The starting design was a 123-residue nanobody set against thioredoxin from Helicobacter, on a surface formed mostly by loops. All structures and effects on binding described here were computed, and none was measured.

Target sequence: MIENIDSKRFYEVIKQGCVVVDFSAPWCPDCRAIDPMLEVLAQEFAGKITIFKVSFDTQTHLKDELNIRKIPTLIFYKDGKEVGERLIEPHSIESIRSAFNTLL

Starting nanobody, numbered sequentially along the chain: EVQLVESGGGLVQPGRSLTLSCAASGFTSNIKMMGWYRQAPGKQRELVAAIIPGGTYYADSVKGRFTISRDNAKNSIYLQMNSLRPEDTALYYCAIYAYPPGSYSGGDKEMYWGQGTQVTVSS

The two are predicted to dock like this:
């Protein structure tokens, strides 16, 4: 199950390991469409990649600081550093899986 | 200029009902979400209910008790709150997610917030 986190916890969890952060909102249809894909990938990459969710609609300071302008947006972190390209409004589990493999 | 003005808050006893209203002006026809959030003292703001083109969404804590609705003719959004409990005590905000007025593609969508209306549920 993917944990929903606030900005304080966000900065704690990205500090080590391979972390993927999903900026989303509960009412967002595109976000809801990828939720099952992320649950599958969380299981597939268990022990290797940890996925967290941040509420775009209420975490205003964090979204502005990171310049998040569209949802869902996936951001990839390795040991505290943002790596690779963000996935903005992804549509397929295969595109997300490919980015996960690149993160490793 | 987008303006959201909430009304209808107050002090009520547990088990009673309130209707919150939000008068919205200055928004474009390209609204992606209209909704209600709340923030209790010492807690983060949380989604209560939302209307999107494909349906409505409710927080689990209010399902079956709260109903969100929209009156397009009056540009108004409502929250009917039944069977109120002390834990519903909070400042309630109306919110809209939409493109800025006069800009369809010149900017990203924004969250617009009202100033809030206080709901206090206490004996």

Target W27 lay at the centre of the interface, surrounded by binder M33 of CDR1, A50 and I52 of CDR2, Y97 of CDR3 and framework L47. The framework also supplied hydrogen bonds, from Y37 to target W27 and D57, and from Q44 to target D6 and Q59. In CDR3, D108 formed a salt bridge with target R69, and M111 rested against target D57.

## Variant 1: I52T and Y97W

With I52T and Y97W, the predicted association improved, and both mutations were carried forward. The smaller threonine kept target W27 but gave up P29, and binder M111 left target D57. Tryptophan met target W27 and F56 as tyrosine had. Its broader ring may have covered these aromatics better, although neither mutation was tested alone.

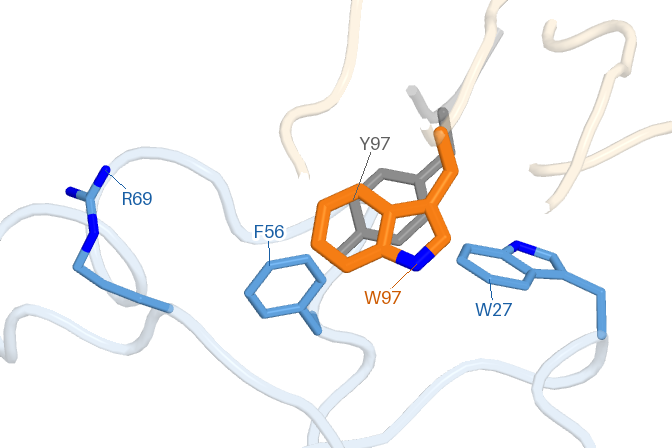
Y97W beside target W27, F56 and R69, with the old side chain in gray, the new one in orange and target residues in blue. Only one of the repeated predictions is pictured each time, with dashes for its possible hydrogen bonds; the discussion ignores those that don't recur across predictions.

## Variant 2: M33F and E110D

Computed binding for the M33F and E110D variant was far weaker than for the best design so far. M33 had leaned on target W27, while E110 in CDR3 had only grazed target R69. The variant could not be placed reliably, so crowding of W27 by the rigid phenyl ring remained a conjecture.

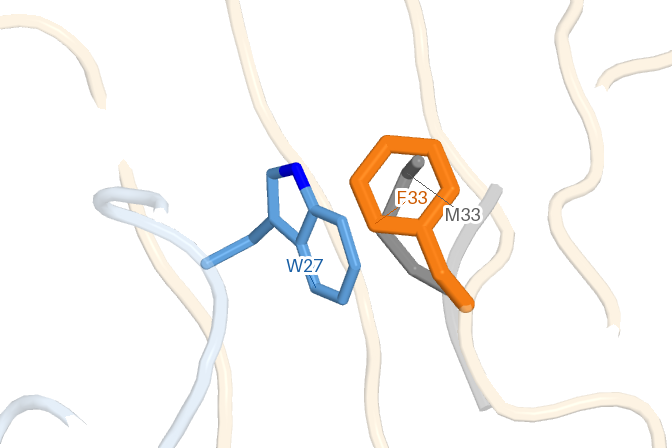
M33F beside target W27.

## Variant 3: Y57H and W97F

Carrying Y57H and W97F, the binder was about unchanged in predicted binding, and neither mutation was kept. Histidine in CDR2 only brushed target P26, against which tyrosine had rested, and R32. Phenylalanine retained target W27 and F56, and binder M111 regained target D57. A smaller aromatic at position 97 thus appeared tolerable in this background.

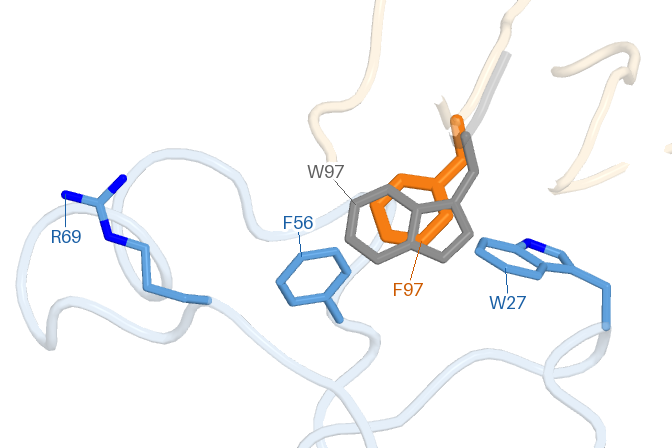
W97F with target W27, F56 and R69.

## Variant 4: K109E and E110Y

With K109E and E110Y in place, the binder was predicted to outperform the best design so far, and both were retained. The old CDR3 residues had scarcely reached target R69. Now Y110 lay against it, as did binder W97, and E109 formed a backbone-to-backbone hydrogen bond with it. The backbone of binder G106 bonded to target K70, and binder M111 returned to target D57.

This closer fit of the loop apparently outweighed losing the salt bridge of binder D108 and placing E109 near the similarly charged target E89.

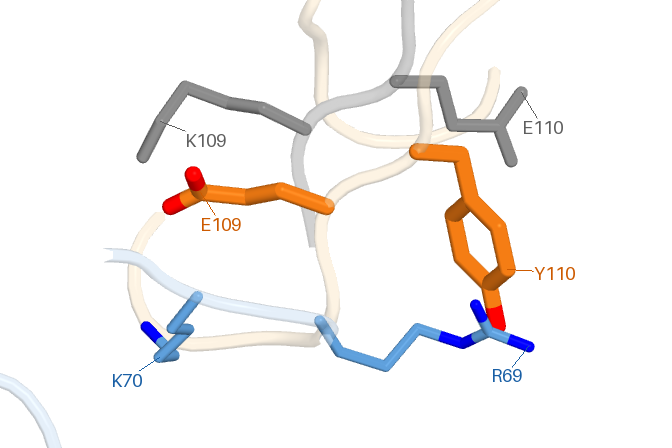
K109E and E110Y beside target R69 and K70.

## Variant 5: W97F and D108Q

The predicted outlook for W97F with D108Q was strongly negative. Glutamine added a hydrogen bond to target R69, but phenylalanine no longer reached that residue. Binder G106 and E109 lost their backbone bonds, and binder Y57 parted from target W27. W97F had been tolerated earlier, so either the larger ring mattered more once it touched R69, or D108Q unsettled the loop.

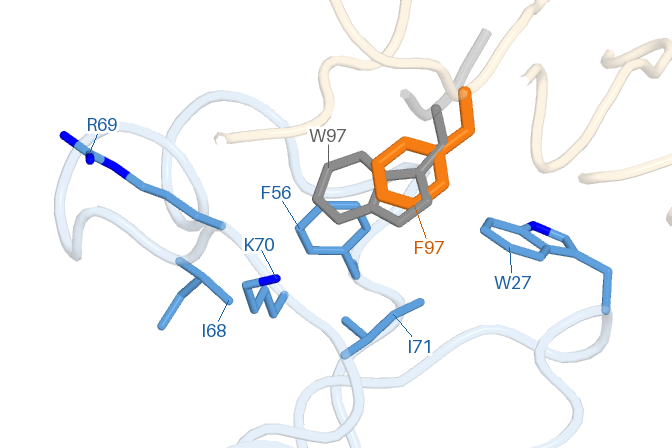
W97F among target W27, F56, R69 and K70.

## Variant 6: Y57L and E109Y

With Y57L and E109Y, the binder was expected to bind less tightly. Leucine held target P26 but lost W27, both of which Y57 had touched. Y109 preserved the backbone bond with target R69 and removed the charge near target E89, making the lost aromatic contact at binder position 57 the likelier cause.

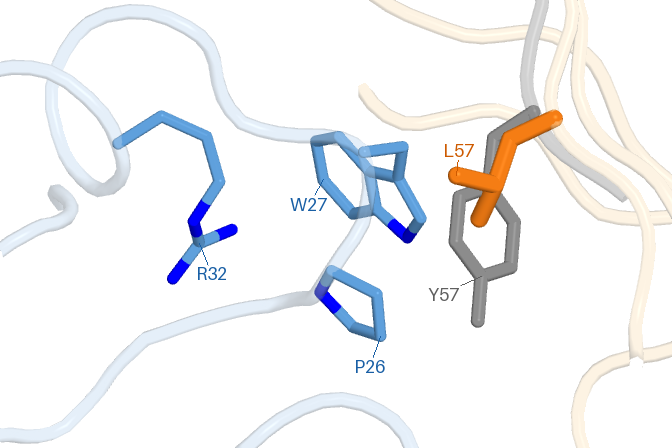
Y57L near target P26, W27 and R32.

## Variant 7: W97Y and E109K

With W97Y and E109K, both reversions to starting residues, the modelled association deteriorated sharply. Tyrosine kept target W27 and F56 but not R69, and lysine found no lasting partner. Binder G106 also released target K70, and binder Y57 left target W27. A positive charge may have been ill suited to the basic R69 and K70.

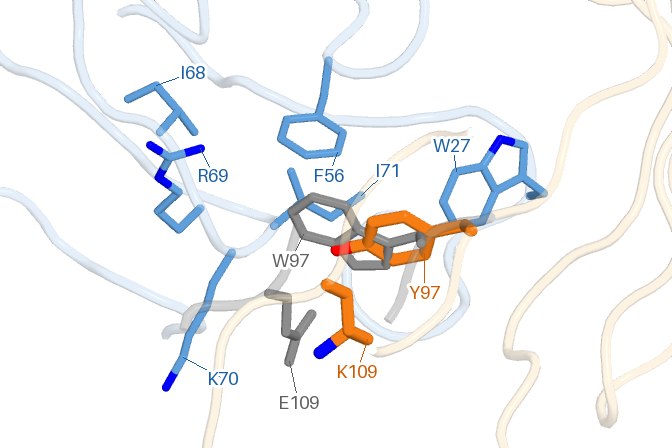
W97Y and E109K with target W27, F56, R69 and K70.

## Variant 8: W97Y and E109S

Predicted binding for the W97Y and E109S variant fell far below that of the best design so far. Binder positions 97 and 110 lost their packing against target R69, serine only skimmed it, and the backbone bond of binder G106 disappeared. The salt bridge from binder D108 to target R69 returned, evidently without compensating.

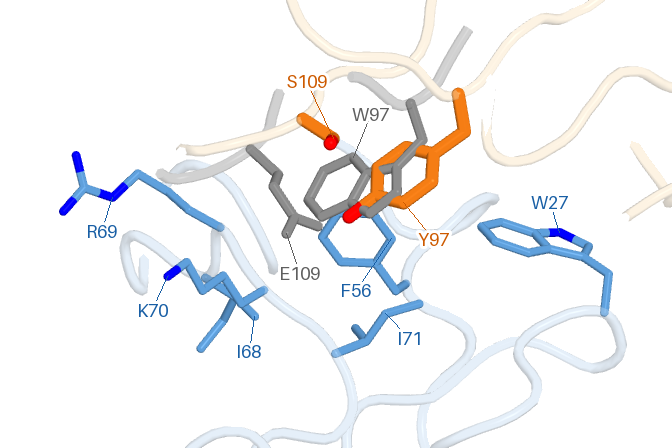
W97Y and E109S with target W27, F56, R69 and K70.

## Variant 9: W97Y and E109N

Carrying W97Y and E109N, the binder was greatly impaired in computed binding. Tyrosine exchanged target R69 for I71, and asparagine failed to keep the backbone bond with R69. Since serine and asparagine are neutral, repulsion of lysine could not explain all three W97Y results, and the shared loss of tryptophan may have contributed.

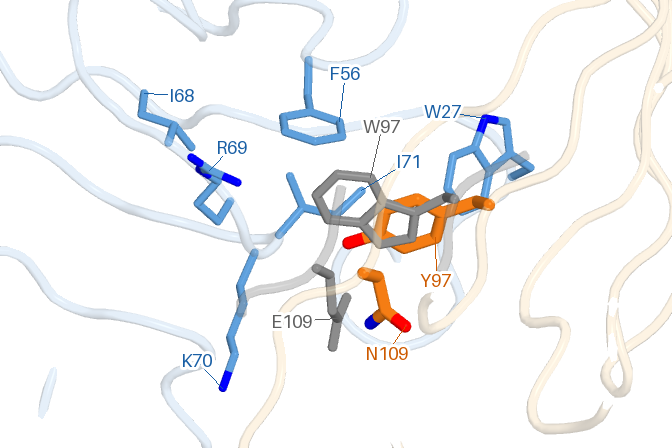
W97Y and E109N with target W27, F56, R69 and I71.

## Variant 10: W97M and G107Y

With W97M and G107Y in place, the binder was predicted to underperform the best design so far by a wide margin. W97 had spanned target W27, F56 and R69, and the G107 backbone had bonded to target K70. No dependable complex emerged, leaving open whether losing the flat ring or the flexible glycine mattered more.

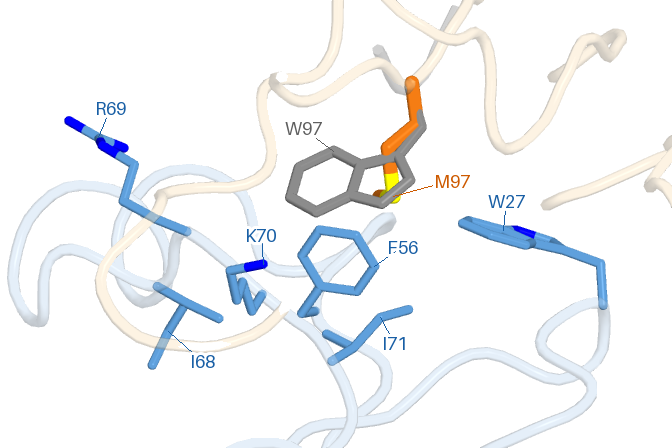
W97M laid onto the earlier design's pose, with target W27, F56 and R69.

## Variant 11: G106I and E109D

For G106I with E109D, the computed outlook was strongly unfavourable. Both original residues had bonded through their backbones, to target K70 and R69 respectively, and the variant's placement was uncertain. Branched isoleucine disfavours many conformations open to glycine, and aspartate is shorter than glutamate, so either might have reshaped CDR3.

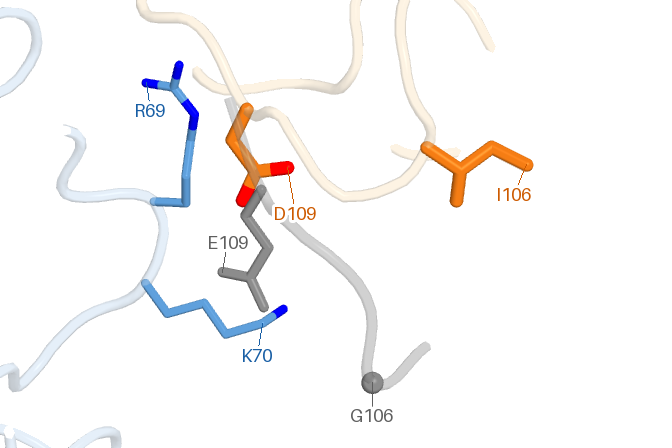
G106I and E109D beside target R69 and K70.

## Variant 12: W97Y and Y110E

With W97Y and Y110E, the binder was expected to hold the target less tightly. Both positions lost target R69, binder Y57 lost target W27, and the backbone bonds of binder G106 and E109 vanished. Binder D108 gained salt bridges to target R69 and K70, again suggesting that charge pairing could not replace a closely fitted loop.

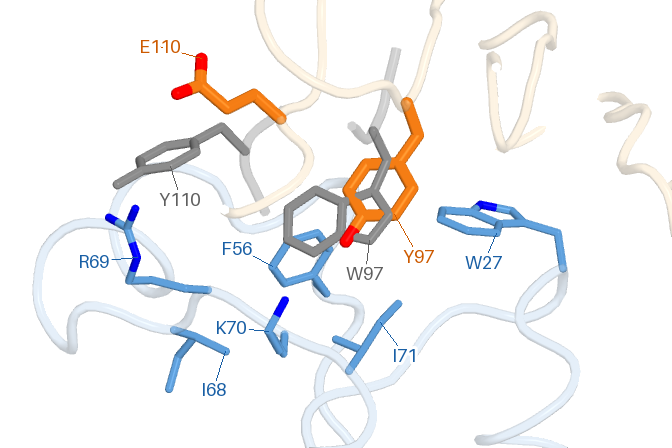
W97Y and Y110E with target W27, F56, R69 and K70.

## Variant 13: Y99G and S105P

With Y99G and S105P, the predicted association improved, and both were carried forward. Neither CDR3 position had a persistent target contact before or after, so direct contacts did not explain the gain. Glycine permits unusual turns and proline restricts the backbone, which may have favoured the bound shape of the loop. Binder E109 also no longer lay close to target E89.

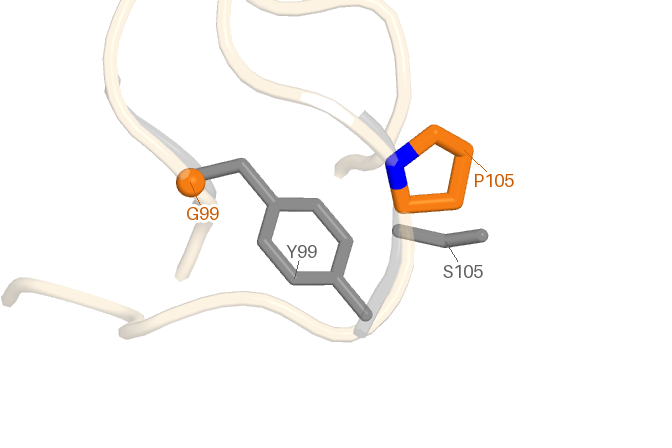
Y99G and S105P, with no target residue near enough to be drawn.

## Variant 14: E109D and Y110Q

Modelled binding for the E109D and Y110Q variant was far weaker than for the best design so far. The backbone bond and aromatic packing at target R69 both dwindled to glancing contacts. Target K70 gained a bond from the binder G107 backbone, but lost binder W97 and came near the like charge of binder K32. Keeping a negative charge at position 109 was apparently not sufficient.

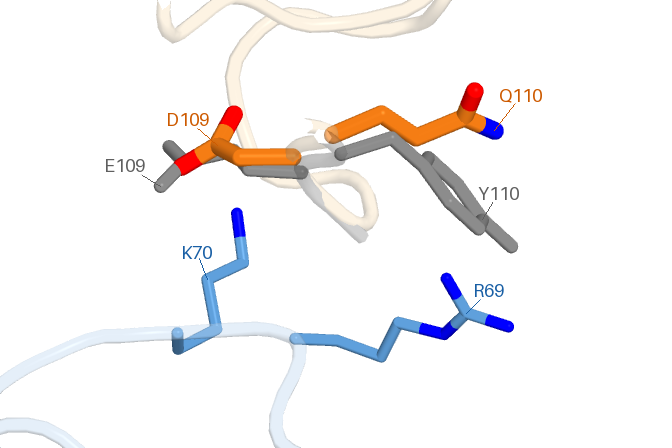
E109D and Y110Q beside target R69 and K70.

## Variant 15: T52N and D108R

Carrying T52N and D108R, the binder was severely impaired in predicted binding. T52 had rested on target W27 and D108 on target R69, but their replacements could not be located with confidence. Arginine might have repelled R69, while the more polar asparagine might have suited W27 poorly.

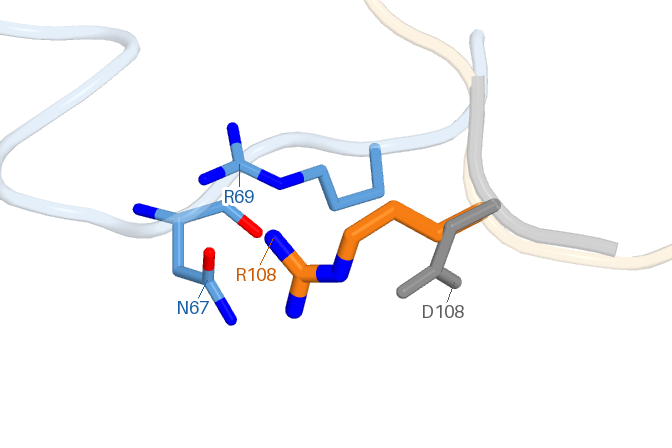
D108R laid onto the earlier design's pose, near target N67 and R69.

## Variant 16: Y57R and Y110V

With Y57R and Y110V in place, the binder was predicted to fall far short of the best design so far. The mutations removed the rings that had covered target P26 and W27 on one side and target R69 on the other. Both losses plausibly mattered, though no trustworthy structure was available to show it.

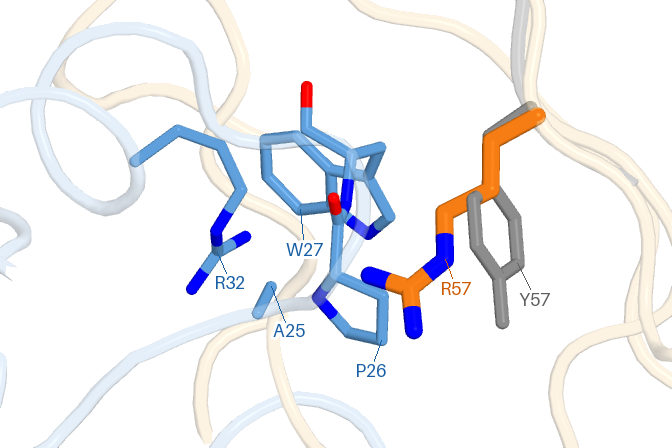
Y57R laid onto the earlier design's pose, near target P26, W27 and R32.

## The final design and the target's preferences

The best design overall was variant 13, which combined I52T, Y97W, Y99G, S105P, K109E and E110Y. It had a confidently modelled interface and was predicted to bind far better than the starting design.

Final sequence: EVQLVESGGGLVQPGRSLTLSCAASGFTSNIKMMGWYRQAPGKQRELVAAITPGGTYYADSVKGRFTISRDNAKNSIYLQMNSLRPEDTALYYCAIWAGPPGSYPGGDEYMYWGQGTQVTVSS

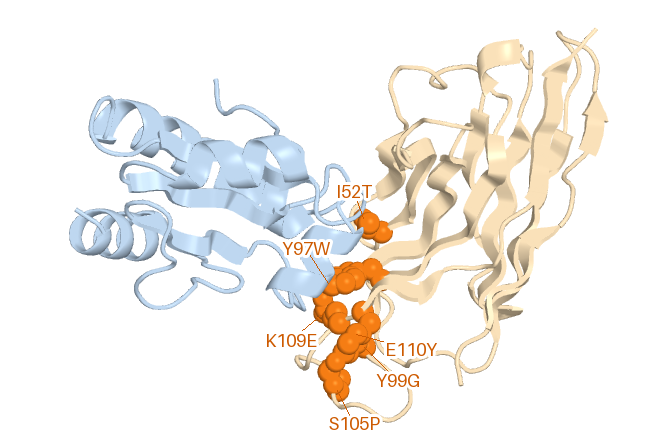
The final complex, with the target in pale blue, the binder in pale orange and side chains that differ from the start as orange spheres.

The predictions favoured a binder that enclosed target W27 with largely nonpolar surfaces, from M33, L47, A50, T52 and an aromatic Y57, while framework Y37 and Q44 supplied hydrogen bonds. They favoured tryptophan at position 97, broad enough to link target W27 and F56 with R69 and K70. Along that basic stretch, the preferred CDR3 packed D108 and Y110 against R69 and bonded through the backbones of G106 and E109, with G99 and P105 perhaps shaping the loop.

Because mutations came in pairs, individual penalties remained inferences. With that reservation, the predictions argued against shrinking W97 in the fitted loop, removing the rings at binder positions 57 and 110, adding bulk at 33, 106 or 107, placing a positive charge at 108 or 109, or putting a short polar residue at 109. Salt bridges gained at the expense of backbone hydrogen bonds and packing were not rewarded.